A tryptophan in a loop offers a broad aromatic surface at this site on a pentapeptide repeat-containing protein from Ilumatobacter, with a methionine and two isoleucines nearby. The starting design was a 63-residue minibinder. All structures and binding changes described here were computed, not measured in a laboratory.

Target sequence: MGTDTNVERAAGGDEQDPSTAEPDVRNLSKADLYELDLSGADLSGANLSVARLDGCDLSGALLTQADLSGAILAGANLTGADLSGANLNWADLARANLTDANLSDANMEMTITIGTRFNNTTMPDGSTR

Starting binder: MILIIEPKDLKEQLKIWEERVKNGERPYGLEEKEVKFVIKTLELAIDYYSPDDPEHVVIYLPN

Predicted starting complex, target first:
Amino acid sequence: MGTDTNVERAAGGDEQDPSTAEPDVRNLSKADLYELDLSGADLSGANLSVARLDGCDLSGALLTQADLSGAILAGANLTGADLSGANLNWADLARANLTDANLSDANMEMTITIGTRFNNTTMPDGSTR
Amino acid sequence: MILIIEPKDLKEQLKIWEERVKNGERPYGLEEKEVKFVIKTLELAIDYYSPDDPEHVVIYLPN
Repeated sequence: MGTDTNVERAAGGDEQDPSTAEPDVRNLSKADLYELDLSGADLSGANLSVARLDGCDLSGALLTQADLSGAILAGANLTGADLSGANLNWADLARANLTDANLSDANMEMTITIGTRFNNTTMPDGSTR
Repeated sequence: MILIIEPKDLKEQLKIWEERVKNGERPYGLEEKEVKFVIKTLELAIDYYSPDDPEHVVIYLPN
């Protein structure tokens, strides 16, 4: 019962024949992940659209090119997370902590950033805030 | 497009945007859902910031 089993191991079958389509193990669309500890998780490329991630610990998580469109991340800890290329269109980042996070090339159109902490954060255009 | 609003102006801005919607206006060519997003964001900001808060409210809109 490893510490990572509830994040990366949701799908079995990573030893299966790659020509057989397995369910997208990174498809967490509309998942209710409220207040989970996902620190350091590798969620790169995951479909987290419309997922409930409010209050999650995502510190140091890899979320490169993840689909977070419409996701609720209010109050989440995203300190040091890599969100480069992520789609945050319509996401709710209210009061989230993005200290040291990387948002380069992320889509932040229609993203709620009320009370969001930006400190040493790489912004979508590559500038640091 | 980015709208930057000082907390002391939030209530005035909300009134302006509500009047625009009432008059059928679509500022900056925004769709109805985008205008509603601005209004909701202003309401959330009013609840969060005091008028003397030094932080600016930033609203990220399509361009």

The binder's second helix lay along target W90, M110, I112 and I114, while its second strand met M110. Each candidate was made from the best design so far, the parent, and compared with it.

## Candidate 1

K33R/E34R/L61E replaced binder K33, which rested on target W90, and E34 and L61, both against target M110. The variant was predicted to bind far less tightly than the parent. No reliable pose emerged. Reversing one charge and adding another beside a nonpolar methionine may have been costly.

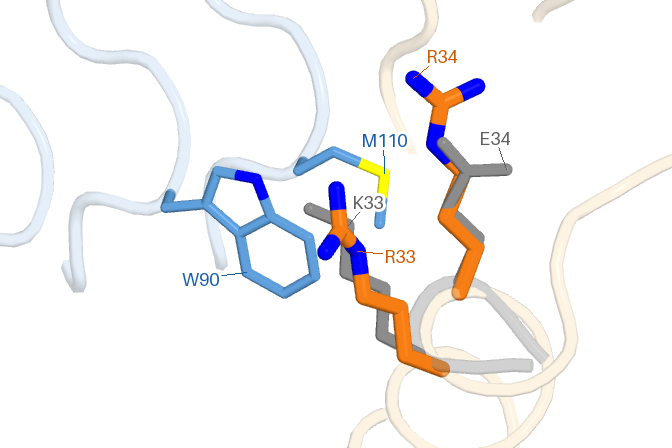
E34R and K33R overlaid on the parent's pose near target W90 and M110, with old side chains gray, new ones orange and target residues blue. Only one of the repeated predictions is pictured each time, with dashes for its possible hydrogen bonds; only those that persist from model to model count as bonds in the text.

## Candidate 2

K33R/Y48L/Y60E altered the W90 contact and two binder tyrosines. Y48 lay against target R95, I114 and G115; Y60 touched T113 and shared a backbone hydrogen bond with M110. The modelled interface weakened greatly, and its geometry became uncertain. Losing two aromatic rings was a plausible cause.

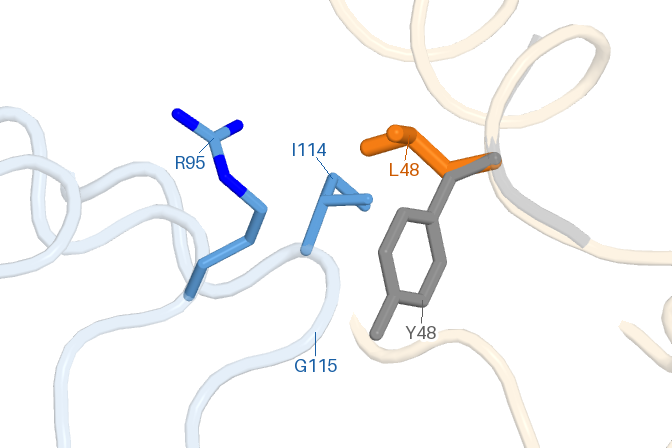
Y48L overlaid on the parent's pose, with target R95, I114 and G115.

## Candidate 3

A45V enlarged a helix alanine that only grazed target I114. This appeared to compromise predicted binding severely, leaving no dependable pose. Valine adds just two methyl groups, so space there was probably tight.

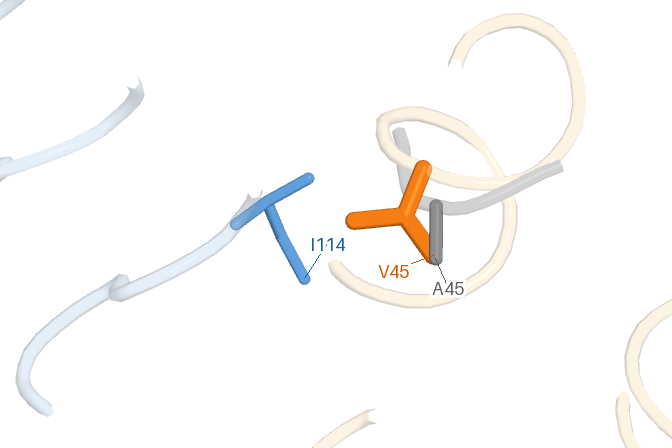
A45V beside target I114, placed on the parent's pose.

## Candidate 4

Next came E34D/Y48F, which shortened the acid against target M110 and removed the hydroxyl from the ring against R95, I114 and G115. The pair hurt predicted binding badly, and the binder could not be placed with confidence. Either change, conservative as it looked, could have been responsible.

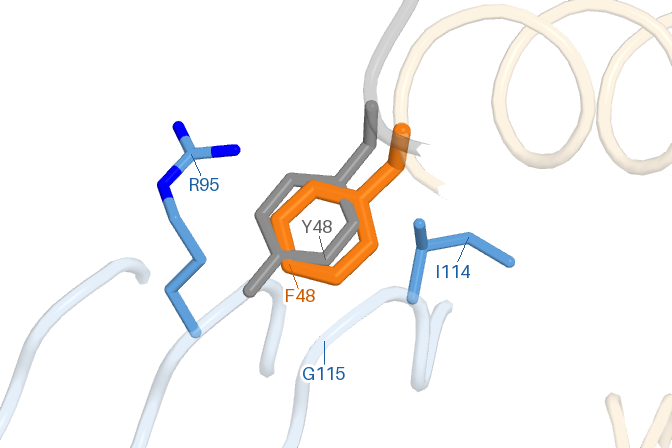
Y48F with target R95, I114 and G115.

## Candidate 5

K33I/A45K/N63R changed the lysine on target W90 and two residues in slight contact, A45 with target I114 and N63 with E109. Much looser binding was predicted, with no trustworthy pose. A long lysine at position 45 may have crowded the interface, as suspected for valine.

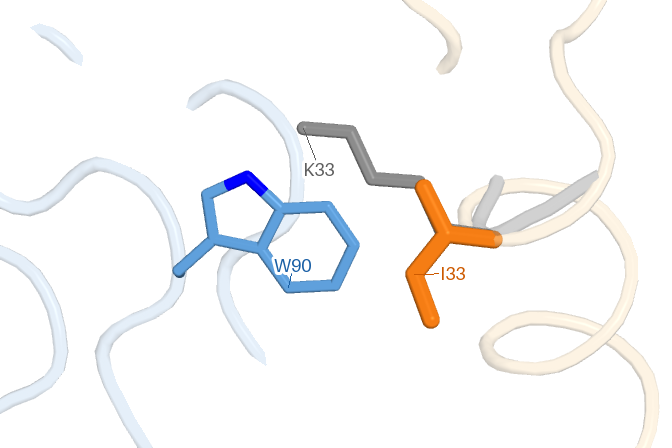
K33I near target W90, superimposed on the parent's pose.

## Candidate 6

K33H/E34V/Y60I replaced the binder residues meeting target W90, M110 and, for Y60, also T113. The computed interface was weaker, and the arrangement unresolved. Isoleucine retains the backbone groups behind Y60's hydrogen bond, so lost side-chain packing at any of these positions seemed a likelier explanation.

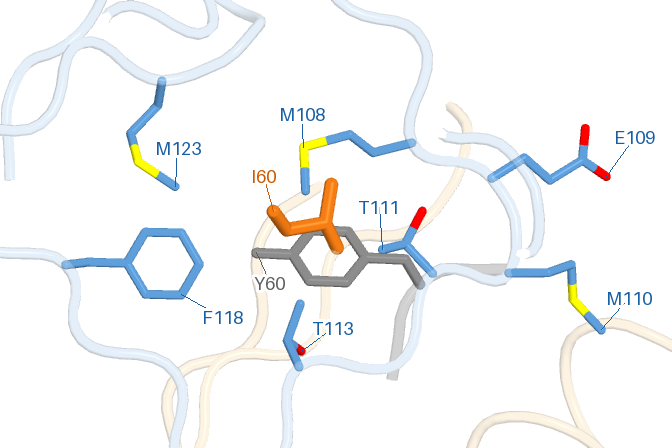
Y60I with target residues including M108, E109, M110 and T113.

## Candidate 7

A45L/Y49F enlarged the alanine near target I114 and trimmed Y49, which touched I114 and hydrogen-bonded to the G115 backbone. Predicted binding fell sharply, and no convincing pose remained. Crowding at position 45 or loss of the tyrosine hydroxyl could each account for it.

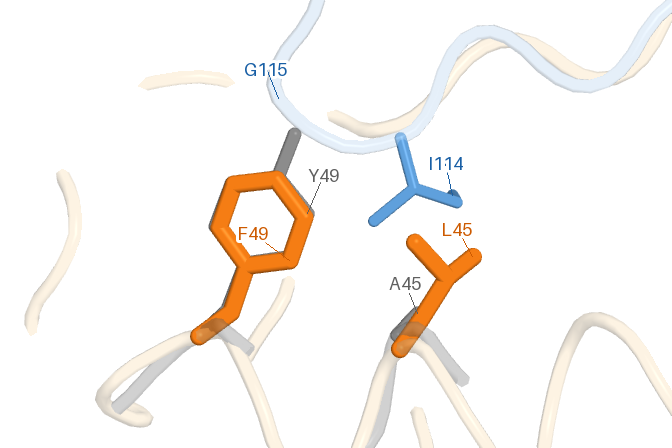
Y49F and A45L laid onto the parent's pose, with target I114 and G115.

## Candidate 8

F37V/Y49F paired the same hydroxyl removal with a smaller replacement for helix residue F37, whose ring contacted target W90, M110 and I112. The combination hurt predicted binding, and the docking was uncertain. Valine probably could not span those residues, though Y49F may have contributed.

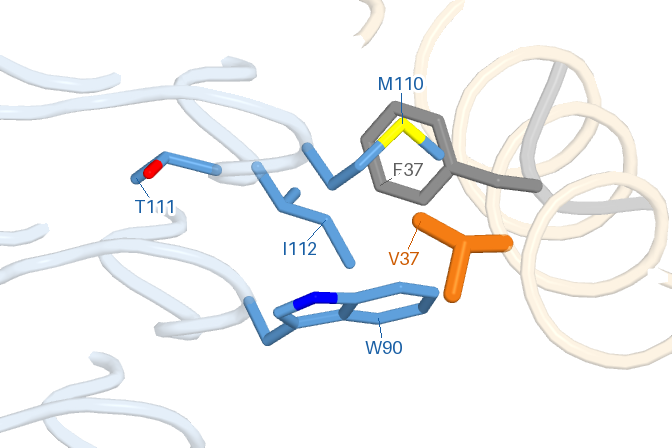
F37V with target W90, M110, T111 and I112.

## Candidate 9

F37A/Y48F/N63R cut that ring back to a methyl group, removed the Y48 hydroxyl near target R95, I114 and G115, and changed the terminal residue brushing E109. This variant was expected to bind far more weakly and had no clear pose. A gap at position 37 was one possible reason.

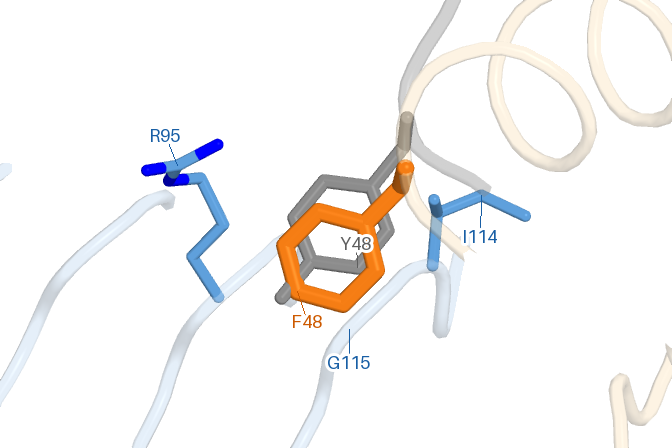
Y48F beside target R95, I114 and G115.

## Candidate 10

F37R alone put a long, charged side chain in place of the ring against target W90, M110 and I112. The modelled interface strengthened greatly, and this candidate became the parent.

R37 kept all of those contacts and added hydrogen bonds to the backbone of target W90, A91 and M110. Elsewhere, binder E34 gained contact with W90, A45 with I114, and Y60 with M108. Arginine likely suited the spot because its carbon chain can lie against nonpolar groups while its guanidinium tip donates hydrogen bonds to backbone carbonyls. A surface that looks hydrophobic can still offer polar partners through its backbone.

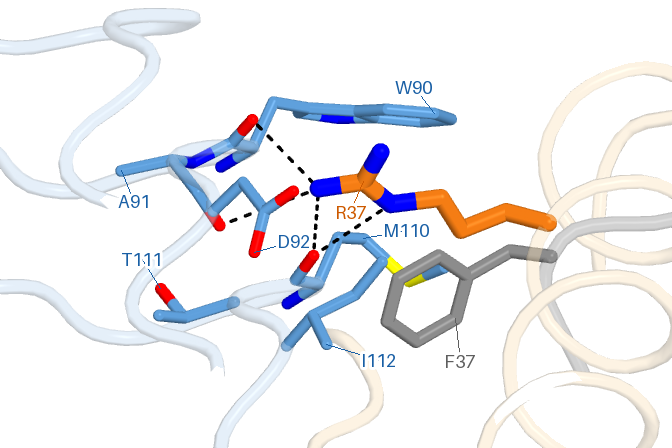
F37R with target W90, A91, D92, M110, T111 and I112.

## Candidate 11

R20Y/K33R changed a first-helix residue with no lasting target contact and the lysine on target W90. Together they appeared to boost predicted binding, and both were carried forward. Y20 made no persistent contact, while R33 still lay on W90. Stacking of its flat, cationic tip on the indole may have helped, but its share was not isolated. K33R had also appeared in two unsuccessful candidates, with different companions and before R37.

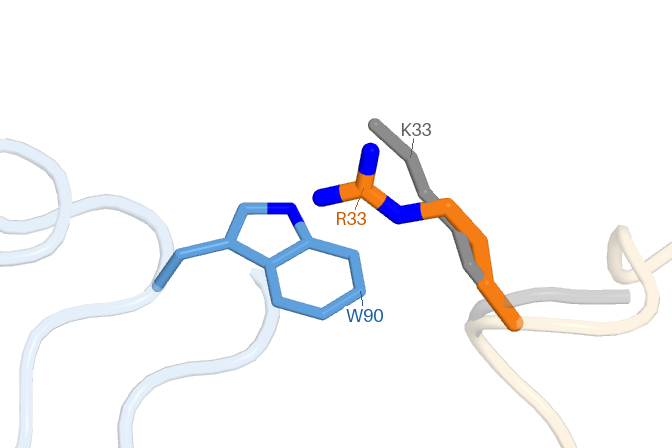
K33R beside target W90.

## Candidate 12

Then came I2Q/E31K/K40H. Binder I2, in the first strand, and E31, in a loop, had no regular target contact, and K40 only skimmed target I112. The trio helped predicted binding and formed the new parent. Q2 and K31 still lacked steady contacts, and H40 touched I112 just as lightly, so the contacts did not explain the gain.

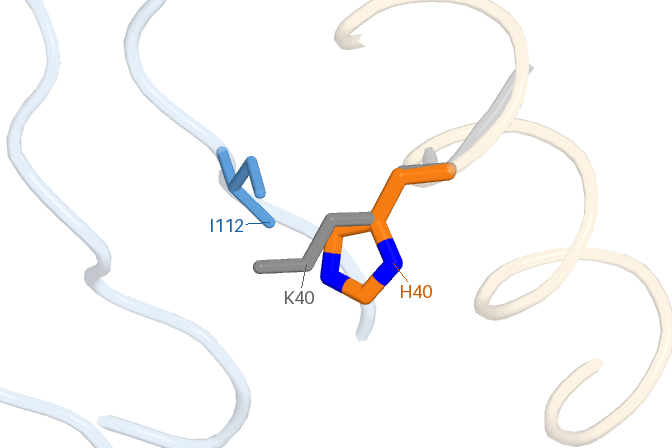
K40H beside target I112.

## Candidate 13

E34T/V38L/E55M replaced the glutamate against target W90 and M110, a valine grazing M110, and a loop residue without sustained contact. The variant was predicted to bind much less tightly, with its placement in doubt. Threonine may have been too short to preserve E34's packing, or leucine too bulky.

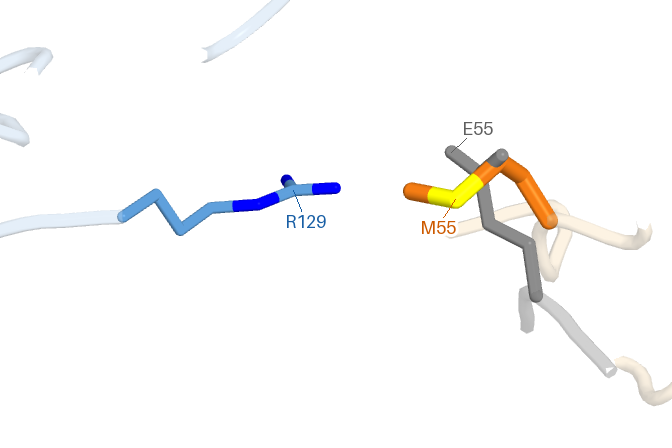
E55M near target R129, overlaid on the parent's pose.

## Candidate 14

A45L by itself enlarged the alanine, which by now sat against target I114. The modelled interface weakened drastically and yielded no reliable pose. Leucine favors helices more than valine does, so size looked a better explanation for both results than helix disruption.

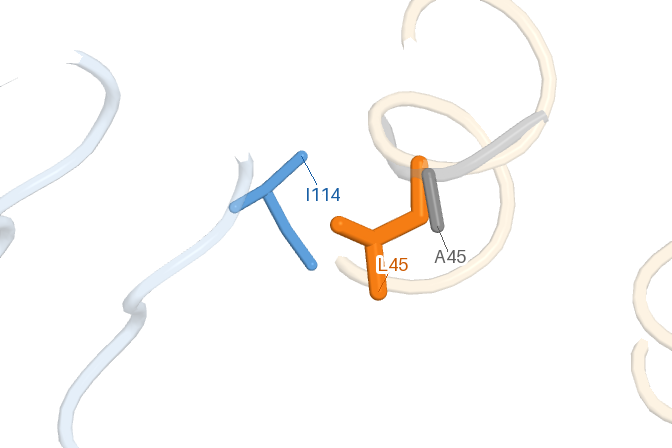
A45L beside target I114, laid onto the parent's pose.

## Candidate 15

V38A/L61I/N63L reshaped the leucine on target M110 and changed the residues brushing M110 and E109. Predicted binding suffered heavily, and no firm pose was found. Smaller or differently branched side chains may have fitted the methionine poorly, though no single change could be blamed.

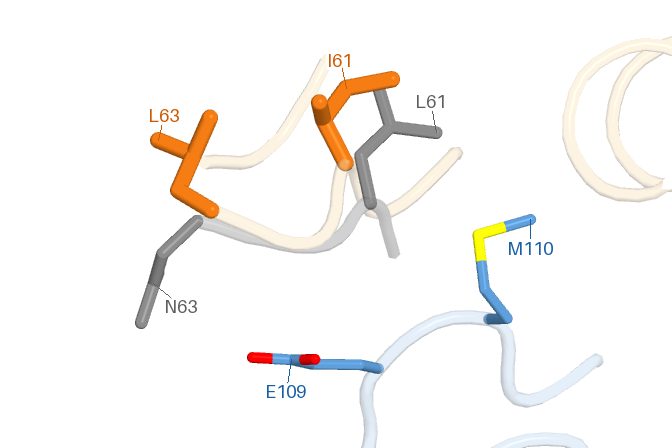
L61I and N63L on the parent's pose, with target E109 and M110.

## Candidate 16

R37K/P62F replaced the arginine bonded to the backbone of target W90, A91 and M110, and a loop proline on M110. The pair greatly hurt predicted binding, leaving the pose undetermined. Lysine keeps the charge but lacks arginine's broad array of donors; the bulky phenylalanine could also have interfered.

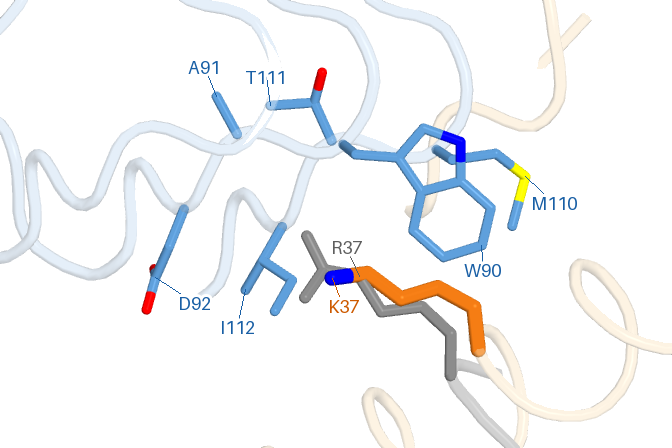
R37K with target W90, A91, D92, M110, T111 and I112.

## Candidate 17

R37K/L44F/Y48H combined the same arginine replacement with changes to L44, on target I112 and I114, and Y48, on I114 and G115. Far weaker binding was predicted, without a credible pose. This again suggested that charge alone was insufficient at position 37, although lysine was never tested separately.

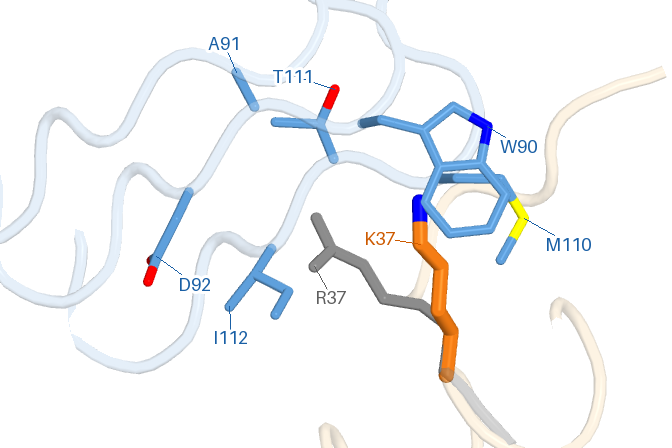
R37K overlaid on the parent's pose, with target residues including W90, A91, M110 and I112.

## Candidate 18

A45F put an aromatic ring in place of the methyl group against target I114. The computed interface weakened severely and could not be modelled confidently. Like valine and leucine, phenylalanine probably held the helix away from the target.

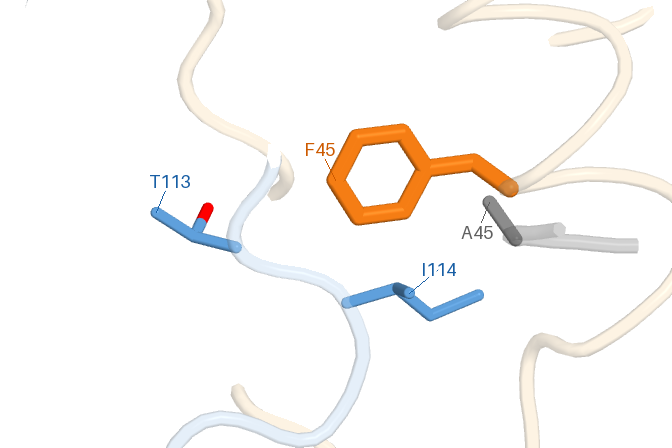
A45F with target T113 and I114.

## What this target wants

Candidate 12 was the best overall, carrying I2Q/R20Y/E31K/K33R/F37R/K40H. It was predicted to bind far better than the start, with a confidently modelled interface.

Final binder: MQLIIEPKDLKEQLKIWEEYVKNGERPYGLKEREVKRVIHTLELAIDYYSPDDPEHVVIYLPN

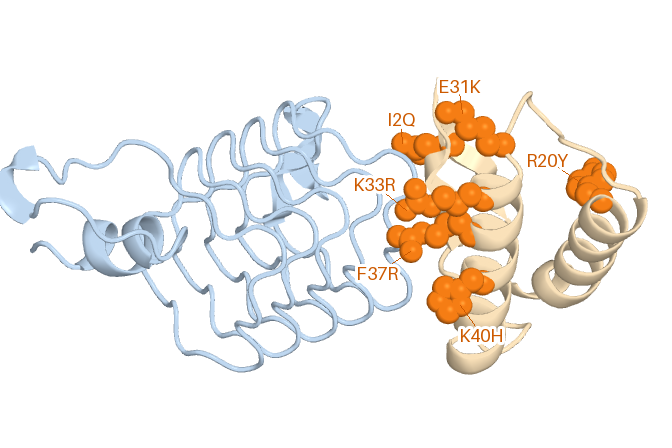
The final complex, with the target pale blue, the binder pale orange and side chains that differ from the start as orange spheres.

The predictions most clearly favored arginine at binder position 37, where it both packed against target W90, M110 and I112 and hydrogen-bonded to the loop backbone. They also favored a small alanine at position 45, against target I114.

Around these, the preferred design placed long side chains, R33 and E34, on target W90, with E34 also reaching M110. Binder T41, L44 and Y48 covered I114, with L44 extending to I112 and Y48 to G115. Binder Y60 paired its backbone with target M110 and contacted M108, E109 and T113, while nonpolar L61 and P62 rested on M110. These supporting preferences were less certain, since the positions were changed only in combinations or, for T41, not at all.

The predictions argued against anything larger at position 45 and, more tentatively, against valine, alanine or lysine at 37 and replacement of E34, Y48, Y60 or L61.